# Fitting an antibody to a helical face of holo-[acyl-carrier-protein] synthase

This site on holo-[acyl-carrier-protein] synthase from Campylobacterota poses a mixed chemical problem. Its helices set arginines and acidic residues beside aromatic rings, so a binder must cover greasy surface while finding partners for the polar groups it takes out of water.

Target sequence: MVGIDITSIERIDRIFRQYGMDFLEHFLSAQEIKILESKNLNVASMAGFWAAKEACSKALGVGIGKDLSFLDIIISYTPKKAPLITLTQHKLEKFHINNLALSISHDGGFAIAIVIASFV

Starting antibody Fv: VH: EVQLVESGGGLVQPGRSLRLSCTASGFTLSDFIMSWVRQAPGKGLEWVAEINRGDGKTHTEYAESVKGRFTISRDDSKSIVYLQMNSLRTEDTALYYCTRGFNLGNKKKKDDDENDAVWGKGTTVTVSS VL: DIQMTQSPSSVSASVGDRVTITCRASQSVGIFLNWYQQKPGKAPKLLIYASKKLQSGVPSRFSGSGSGTDFTLTISSLQPEDFASYFCQQDNTEHITFGGGTKVEME

Backbone model:
Amino acid sequence: MVGIDITSIERIDRIFRQYGMDFLEHFLSAQEIKILESKNLNVASMAGFWAAKEACSKALGVGIGKDLSFLDIIISYTPKKAPLITLTQHKLEKFHINNLALSISHDGGFAIAIVIASFV
Amino acid sequence: EVQLVESGGGLVQPGRSLRLSCTASGFTLSDFIMSWVRQAPGKGLEWVAEINRGDGKTHTEYAESVKGRFTISRDDSKSIVYLQMNSLRTEDTALYYCTRGFNLGNKKKKDDDENDAVWGKGTTVTVSS
Amino acid sequence: DIQMTQSPSSVSASVGDRVTITCRASQSVGIFLNWYQQKPGKAPKLLIYASKKLQSGVPSRFSGSGSGTDFTLTISSLQPEDFASYFCQQDNTEHITFGGGTKVEME
Repeated sequence: MVGIDITSIERIDRIFRQYGMDFLEHFLSAQEIKILESKNLNVASMAGFWAAKEACSKALGVGIGKDLSFLDIIISYTPKKAPLITLTQHKLEKFHINNLALSISHDGGFAIAIVIASFV
Repeated sequence: EVQLVESGGGLVQPGRSLRLSCTASGFTLSDFIMSWVRQAPGKGLEWVAEINRGDGKTHTEYAESVKGRFTISRDDSKSIVYLQMNSLRTEDTALYYCTRGFNLGNKKKKDDDENDAVWGKGTTVTVSS
Repeated sequence: DIQMTQSPSSVSASVGDRVTITCRASQSVGIFLNWYQQKPGKAPKLLIYASKKLQSGVPSRFSGSGSGTDFTLTISSLQPEDFASYFCQQDNTEHITFGGGTKVEME
């Protein structure tokens, strides 16, 4: 199953400038925020994380909401800086996830993410 | 003390123009999103226009009811926000508030009152024959 | 634009009552919903931002909840100074919209 999302960097910038850490804490864990801090709170990276989590929810056939929250979805990076995505253990079991693959790209003022889900 | 003082309202005939000014004091204007919100007599609040922070590229947005007729602008060196209102209609009759949006993105603390939303007292625009 | 439907349009209440006001968005606004109080002849005052965060100086009897499309403002024990109009406002998009308002009046 495949999910895709495209997110305006300018919209994310506006929201972050207005709401600050309340915005980040809405959709990111403390560890994910530390990753962004290591990138100097780069807004393009924020937009990438947002797009990745939205794409993940689409790949699972739901949206962000009652069945899957932003904080159920966990983004990290390999040592070679490739993005990784997974869920909390409870949600991996609920959705019967075998594997999740993620790619993020930025161009022209947008972040785009694709998530590919395989199931057990 | 953070203040917003609006001026430039008055009685005008339909089809005429007015320019509203919002003079800001007690804060750095360029750090904030600034907006105009209006309230017709006995009615609710209607957002009119927004201008982004004064850093980098200027971005403006307008309510559909005023798009093409109204222009928001800012002069950060004078700490003034403007609303140029052209082709005024009777339905534009309202009390016009200048507002400062809250700005939590530049602060590590969320409870700093110096970044809170602020409203002026408004200036009245009456469009009537 | 995102339509904000606020209910009820008015409520009559007595001091000490619990008052609940709801706001529904035509599409998701996440947590980016704010609540304002307006007394006659005065500018609106921000009460709650980001759905549930109290603005500095706002009494703890005010609380907000919700995310997505359905939001609630609650006054746990109405005080005489709380008789006013209340507005929700979304700023998830650059095209800001307000709810139609709820007038809280003395019984």

All structures and binding effects here are computed, and experiments might show otherwise. Numbering runs sequentially along each chain, and each mutant is made from and compared with the working design, the best so far.

## 1. Heavy-chain I33P and light-chain D91R

Heavy-chain I33 grazes target R14 and Q18. Light-chain D91 hydrogen-bonds to target Q18 and Y19 and makes a backbone hydrogen bond with R14. Once proline and arginine replace them, the predicted interaction weakens.

The pose shifts, and the proline finds no lasting partner. The new arginine keeps target Q18 but loses Y19 and sits near R14. Charge repulsion is a plausible cause, though the proline may contribute.

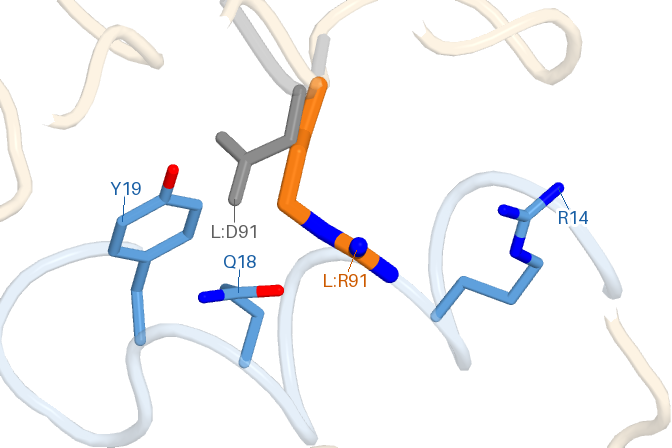
Light-chain D91R beside target R14, Q18 and Y19, with the old side chain gray, the new one orange and target residues blue. Each close-up shows one of several predicted models, with close polar atoms joined by dashes; only those that persist from model to model count as bonds in the text.

## 2. Heavy-chain N103E and light-chain A50V

Heavy-chain N103 brushes target R17 and Q18, while light-chain A50 rests against target Y19. Adding these replacements should make binding weaker, by the prediction.

The glutamate forms a salt bridge with target R17 and the valine reaches Y19 and D22, but light-chain D91 loses its backbone hydrogen bond with target R14. Extra bulk beside the tyrosine may displace neighbouring contacts.

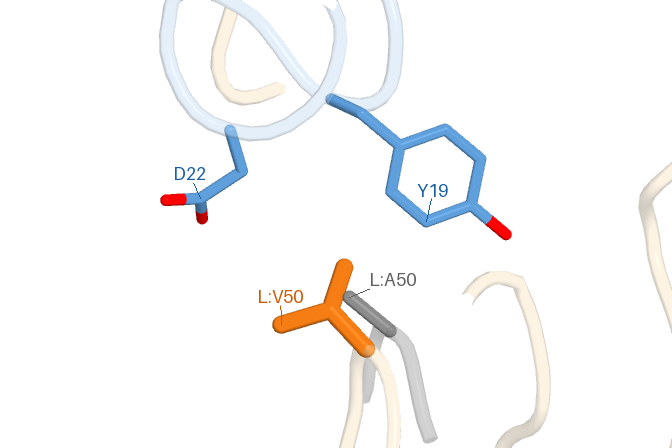
Light-chain A50V with target Y19 and D22.

## 3. Light-chain N34Y and A50V

Both original residues meet target Y19, light-chain N34 through a hydrogen bond and light-chain A50 through packing. With both enlarged, modelled binding goes down sharply.

No reliable pose emerges, so I cannot read new contacts. Crowding around target Y19 and loss of the asparagine's hydrogen bond are reasonable suspects.

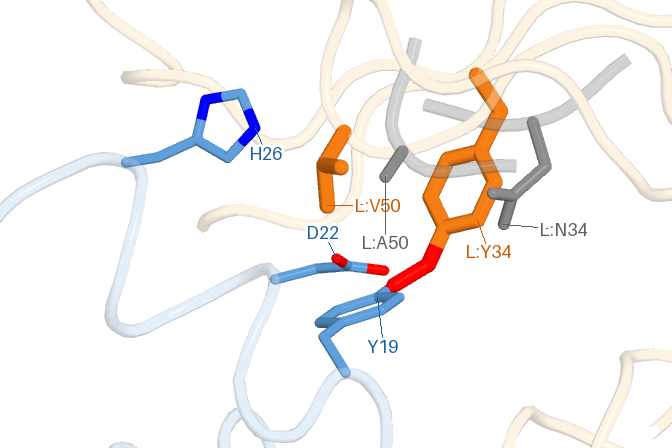
Light-chain A50V and N34Y with target Y19, D22 and H26.

## 4. Heavy-chain D55E and light-chain F32L

Heavy-chain D55 skims target R17, and light-chain F32 lies across target I15, Y19 and F23. If both replacements are applied, binding is expected to stay about flat, so neither is kept.

The glutamate makes a salt bridge with target R17, while the leucine holds I15 and Y19 but lets go of F23. A smaller hydrophobe may suffice here, or gains and losses may cancel.

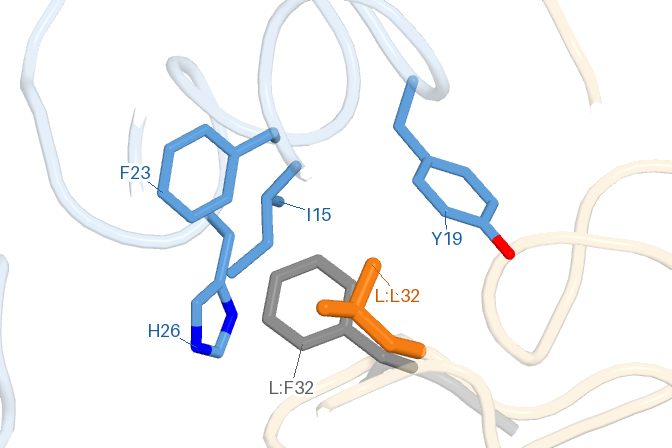
Light-chain F32L with target I15, Y19, F23 and H26.

## 5. Heavy-chain R53E and light-chain T93Q

Heavy-chain R53 lies against target R17, positive beside positive, and light-chain T93 just reaches target R14. In a word, the prediction for this mutant is worse.

The glutamate turns the like-charge pairing into a salt bridge, and the glutamine brushes target R11. These contacts do not explain the loss.

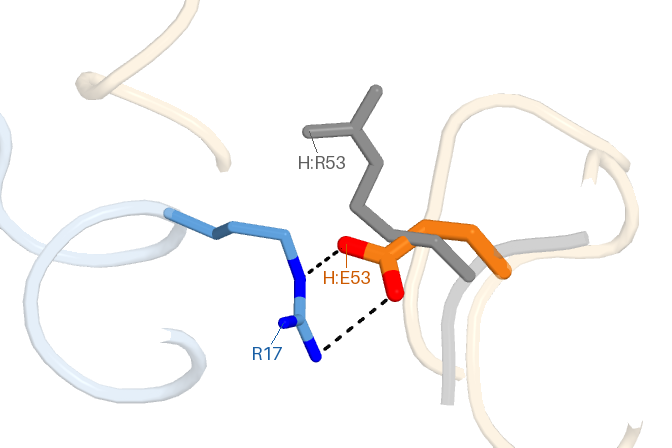
Heavy-chain R53E with target R17.

## 6. Light-chain A50F and N92Q

Light-chain A50 sits against target Y19, and light-chain N92 hydrogen-bonds to target R11. Once these replacements are introduced, the computed interaction weakens greatly.

The glutamine preserves the bond to target R11, and the phenylalanine spreads over Y19, D22, F23 and H26. Yet light-chain D91 again loses its backbone hydrogen bond with target R14. As with valine, I suspect that bulk at light-chain 50 keeps the neighbouring loop from seating.

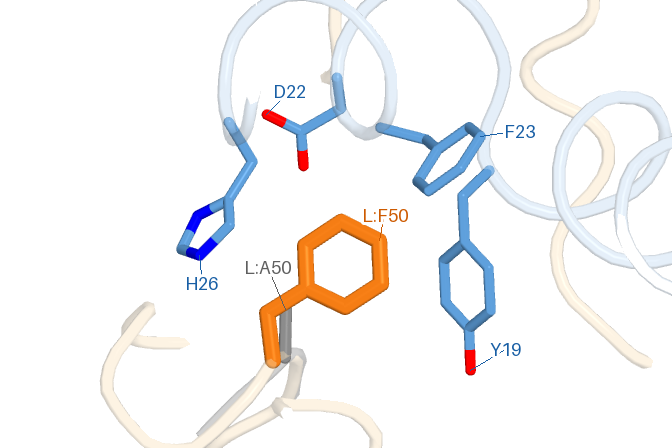
Light-chain A50F with target Y19, D22, F23 and H26, the old binder superposed on the new pose.

## 7. Heavy-chain R53N and light-chain F32R

Heavy-chain R53 flanks target R17, while light-chain F32 covers target I15, Y19 and F23. Adding this pair is predicted to make binding much weaker.

The complex has no trustworthy pose. Burying a charge on that hydrophobic patch would cost the arginine its hydration, which seems the likelier problem, although the asparagine is not tested alone.

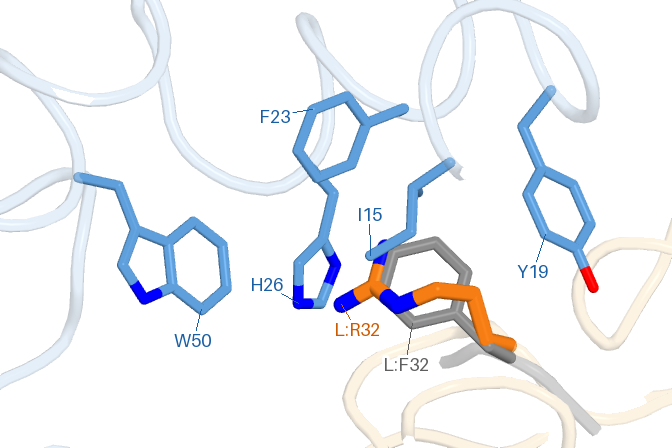
Light-chain F32R with target I15, Y19, F23, H26 and W50.

## 8. Light-chain F32L and I96Y

Light-chain F32, on that same patch, now changes together with light-chain I96, which grazes target R14. Predicted binding more or less stays put, and the working design is unchanged.

The leucine again holds target I15 and Y19, and the tyrosine only skims R14. Light-chain D91 gains a salt bridge with target R14 and loses its hydrogen bond to Q18. This strengthens the case that leucine is tolerated at light-chain 32.

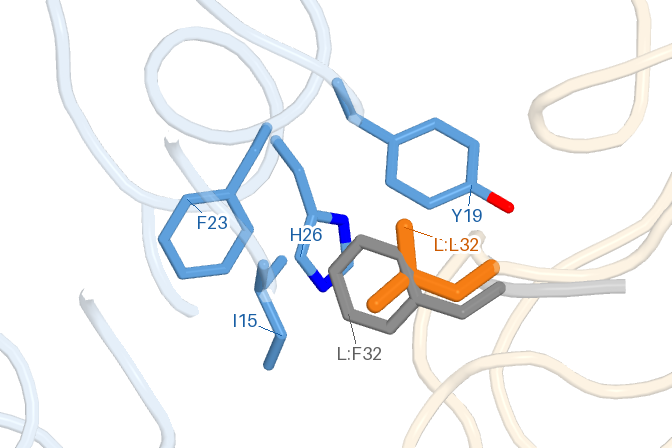
Light-chain F32L beside target I15, Y19, F23 and H26.

## 9. Heavy-chain K110H and light-chain I31Y

Heavy-chain K110 has no persistent partner on the target, whereas light-chain I31 leans on target H26. If both are replaced, modelled binding goes down.

The new histidine stays unengaged, the tyrosine still meets target H26, and light-chain D91 loses its hydrogen bond to target Q18. The ring may fit less well than isoleucine, though an indirect effect from the heavy-chain loop is possible.

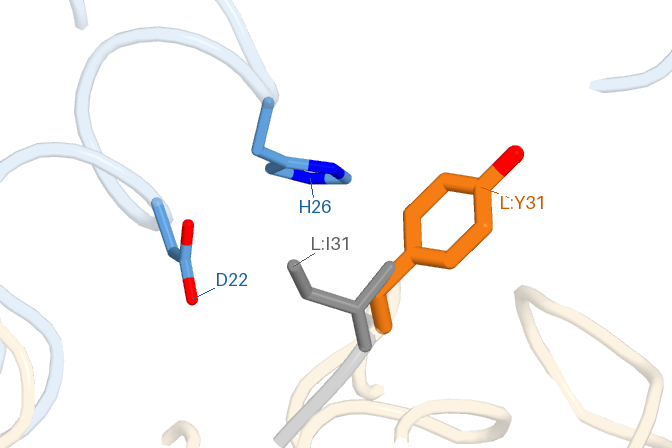
Light-chain I31Y with target D22 and H26.

## 10. Heavy-chain E50D and light-chain I31A

This mutant shortens heavy-chain E50, which forms a salt bridge with target R14, and light-chain I31, which contacts target H26. My one-word summary of the prediction is worse.

Both contacts survive and others appear, including a hydrogen bond from heavy-chain N52 to target E10. However, light-chain D91 loses its backbone bond with target R14. Perhaps the shorter side chains reach their partners only at a cost to the surrounding geometry.

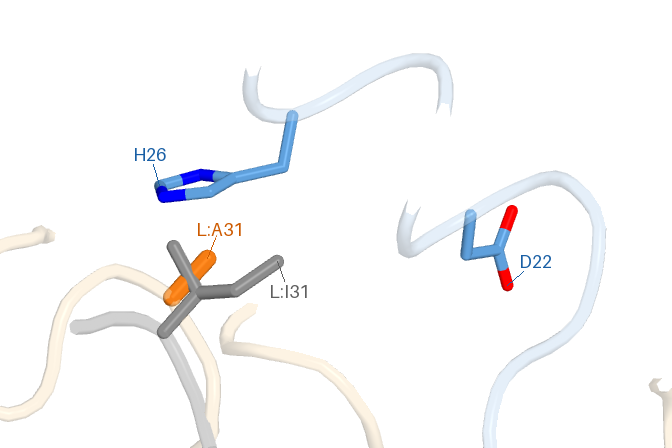
Light-chain I31A with target D22 and H26.

## 11. Heavy-chain I33M and G105R

Heavy-chain I33 lightly contacts target R14 and Q18, and heavy-chain G105 bonds backbone to backbone with target R17. Once the replacements are in, the predicted interaction persists essentially unaltered, and neither is kept.

The methionine settles against target R14 and Q18. The arginine retains the backbone bond and lies along target F16 and R17, where repulsion from R17 may offset the added packing.

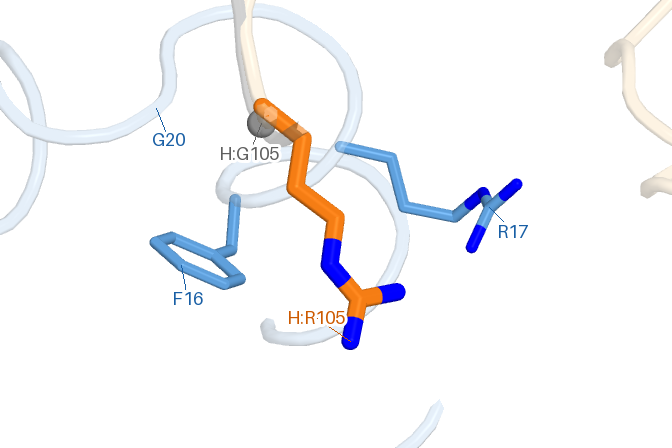
Heavy-chain G105R with target F16, R17 and G20.

## 12. Heavy-chain F102N and L104E

Heavy-chain F102 covers target Q18 and Y19. Heavy-chain L104 also touches target Y19 and pairs its backbone with that of Q18. Adding these polar replacements should leave computed binding little different, so the working design stands.

The asparagine gives up most of the ring's contact, but the glutamate lies against target Q18 and Y19 and makes backbone bonds with R17 and Q18. Such bonds need no particular side chain, which may explain the tolerance.

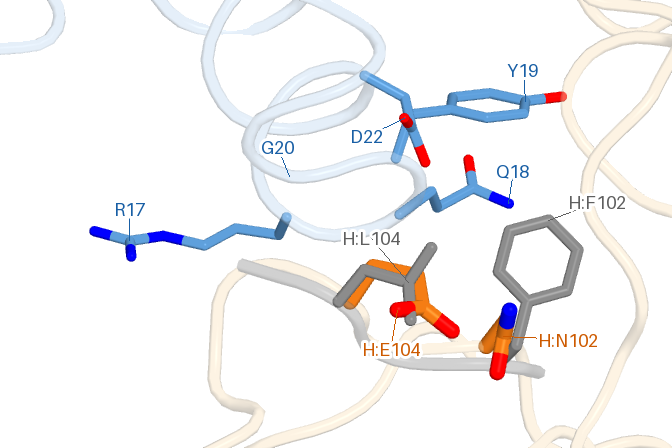
Heavy-chain L104E and F102N with target R17, Q18, Y19, G20 and D22.

## 13. Heavy-chain G54L and D55E

Heavy-chain G54 makes no lasting contact, and heavy-chain D55 only skims target R17. With this pair, predicted binding goes up, and the mutant becomes the working design.

The leucine lies against target E10 and D13, while the glutamate has no regular partner. Heavy-chain R53 trades its like-charge contact with target R17 for a backbone hydrogen bond, and heavy-chain N52 also bonds to that arginine. Even acidic residues offer methylene groups to a hydrophobe, so new packing and a resettled loop probably help. Neither replacement is tested alone.

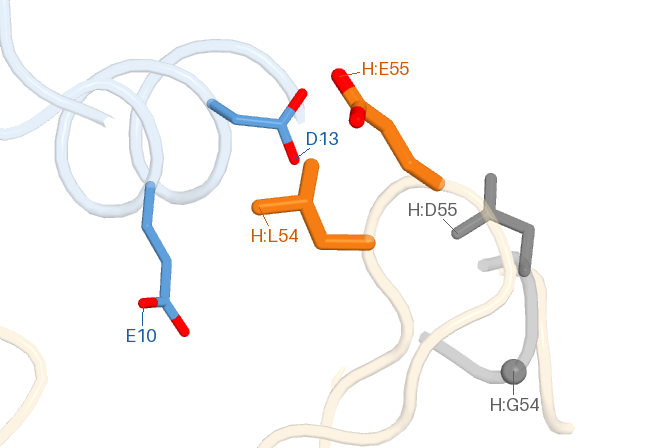
Heavy-chain G54L and D55E with target E10 and D13, the old binder superposed on the new pose.

## 14. Heavy-chain F102M and light-chain N92F

In the new working design, heavy-chain F102 covers target Q18 and Y19, and light-chain N92 hydrogen-bonds to target R11. If these replacements are applied, binding is expected to rise, and both are carried forward.

The methionine keeps the same partners, and the new phenylalanine reaches target I15 and W50. Burying that hydrophobic surface plausibly outweighs the lost hydrogen bonds, which include heavy-chain H59 to target E10 and light-chain D91 to target Q18. The flexible methionine may also help.

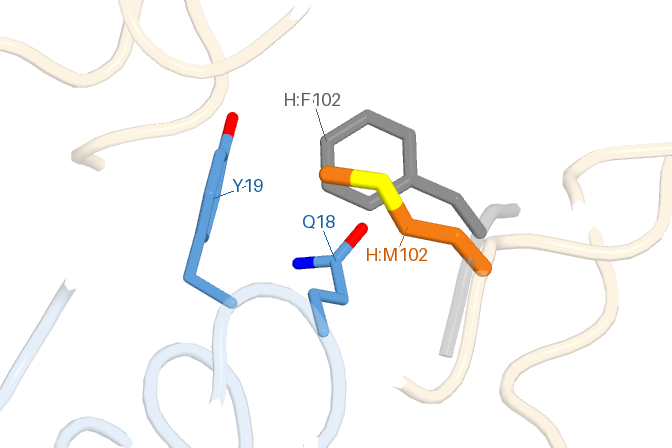
Heavy-chain F102M with target Q18 and Y19.

## 15. Heavy-chain R53S and light-chain G30E

Heavy-chain R53 now makes only a backbone hydrogen bond with target R17, and light-chain G30 scarcely reaches target H26. In a word, the prediction is better, and both replacements join the working design.

The serine keeps the backbone bond, while the glutamate lies against target H26 and hydrogen-bonds to it. The gain could come from this new contact, from removing positive charge near an arginine-rich helix, or from both.

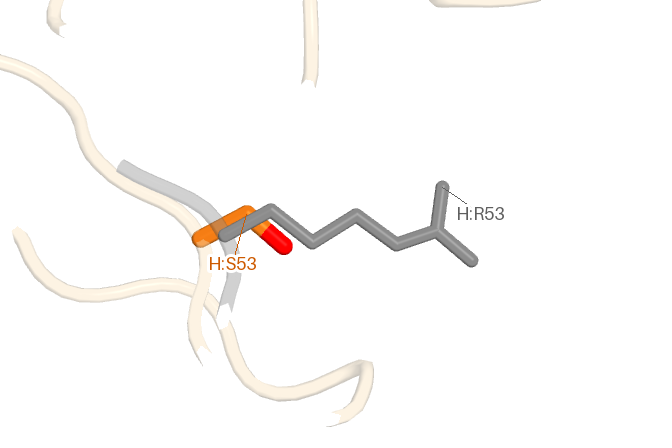
Heavy-chain R53S, with no target residue near enough to draw.

## 16. Heavy-chain L104S and light-chain E30T

Heavy-chain L104 rests on target Q18 and Y19 and makes backbone bonds with R17 and Q18. Light-chain E30 holds target H26. Once both are shortened, the modelled interaction weakens severely, and the mutant is set aside.

The serine merely grazes target R17, as the threonine does H26. Heavy-chain G105 and S30 also lose their backbone bonds with target R17. Since glutamate is tolerated at heavy-chain 104, the loop may need side-chain length there to stay seated, though losing the histidine contact could matter as well.

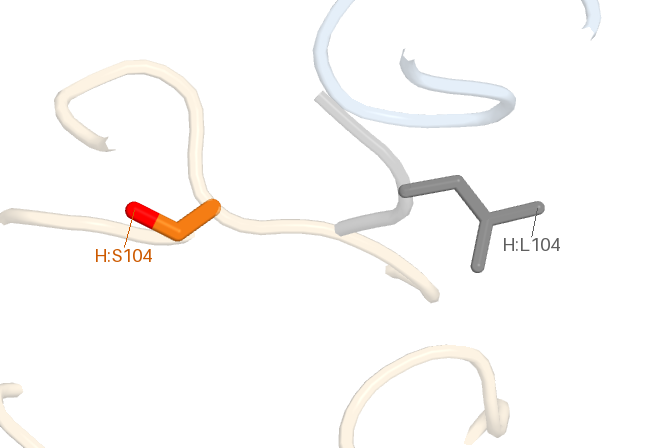
Heavy-chain L104S, the old binder superposed on the new pose, with no target residue near enough to draw.

## The resulting design and what the target wants

The best design is mutant 15, which is predicted to bind far better than the start and has a confidently modelled interface. It carries heavy-chain R53S, G54L, D55E and F102M, with light-chain G30E and N92F.

Final sequence: VH: EVQLVESGGGLVQPGRSLRLSCTASGFTLSDFIMSWVRQAPGKGLEWVAEINSLEGKTHTEYAESVKGRFTISRDDSKSIVYLQMNSLRTEDTALYYCTRGMNLGNKKKKDDDENDAVWGKGTTVTVSS VL: DIQMTQSPSSVSASVGDRVTITCRASQSVEIFLNWYQQKPGKAPKLLIYASKKLQSGVPSRFSGSGSGTDFTLTISSLQPEDFASYFCQQDFTEHITFGGGTKVEME

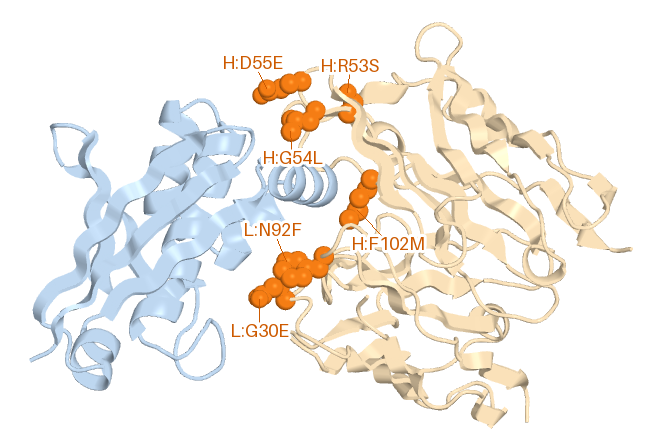
The whole final complex, target pale blue and binder pale orange, with side chains that differ from the start as orange spheres.

The predictions favor a close fit around target Y19, with a small residue at light-chain 50, hydrogen bonds from light-chain N34 and D91, and phenylalanine or leucine at light-chain 32. Nearby, they favor an aromatic at light-chain 92 against target I15 and W50, and light-chain E30 and I31 against target H26.

Along the charged helix, they favor heavy-chain E50 paired with target R14 and a hydrophobe at heavy-chain 54 over target E10 and D13. Target R17 and Q18 are held largely by backbone hydrogen bonds, with serine sufficient at heavy-chain 53, a longer side chain at heavy-chain 104, and methionine packing alongside at heavy-chain 102.

They disfavor bulk at light-chain 34 and 50, arginine at light-chain 32 or 91, and a large change of size at light-chain 31. Because the replacements come in pairs, each preference is an inference. An added salt bridge is no assurance of better predicted binding here, and the favored mutants all add packing at lightly used or polar positions while keeping target Y19 enclosed.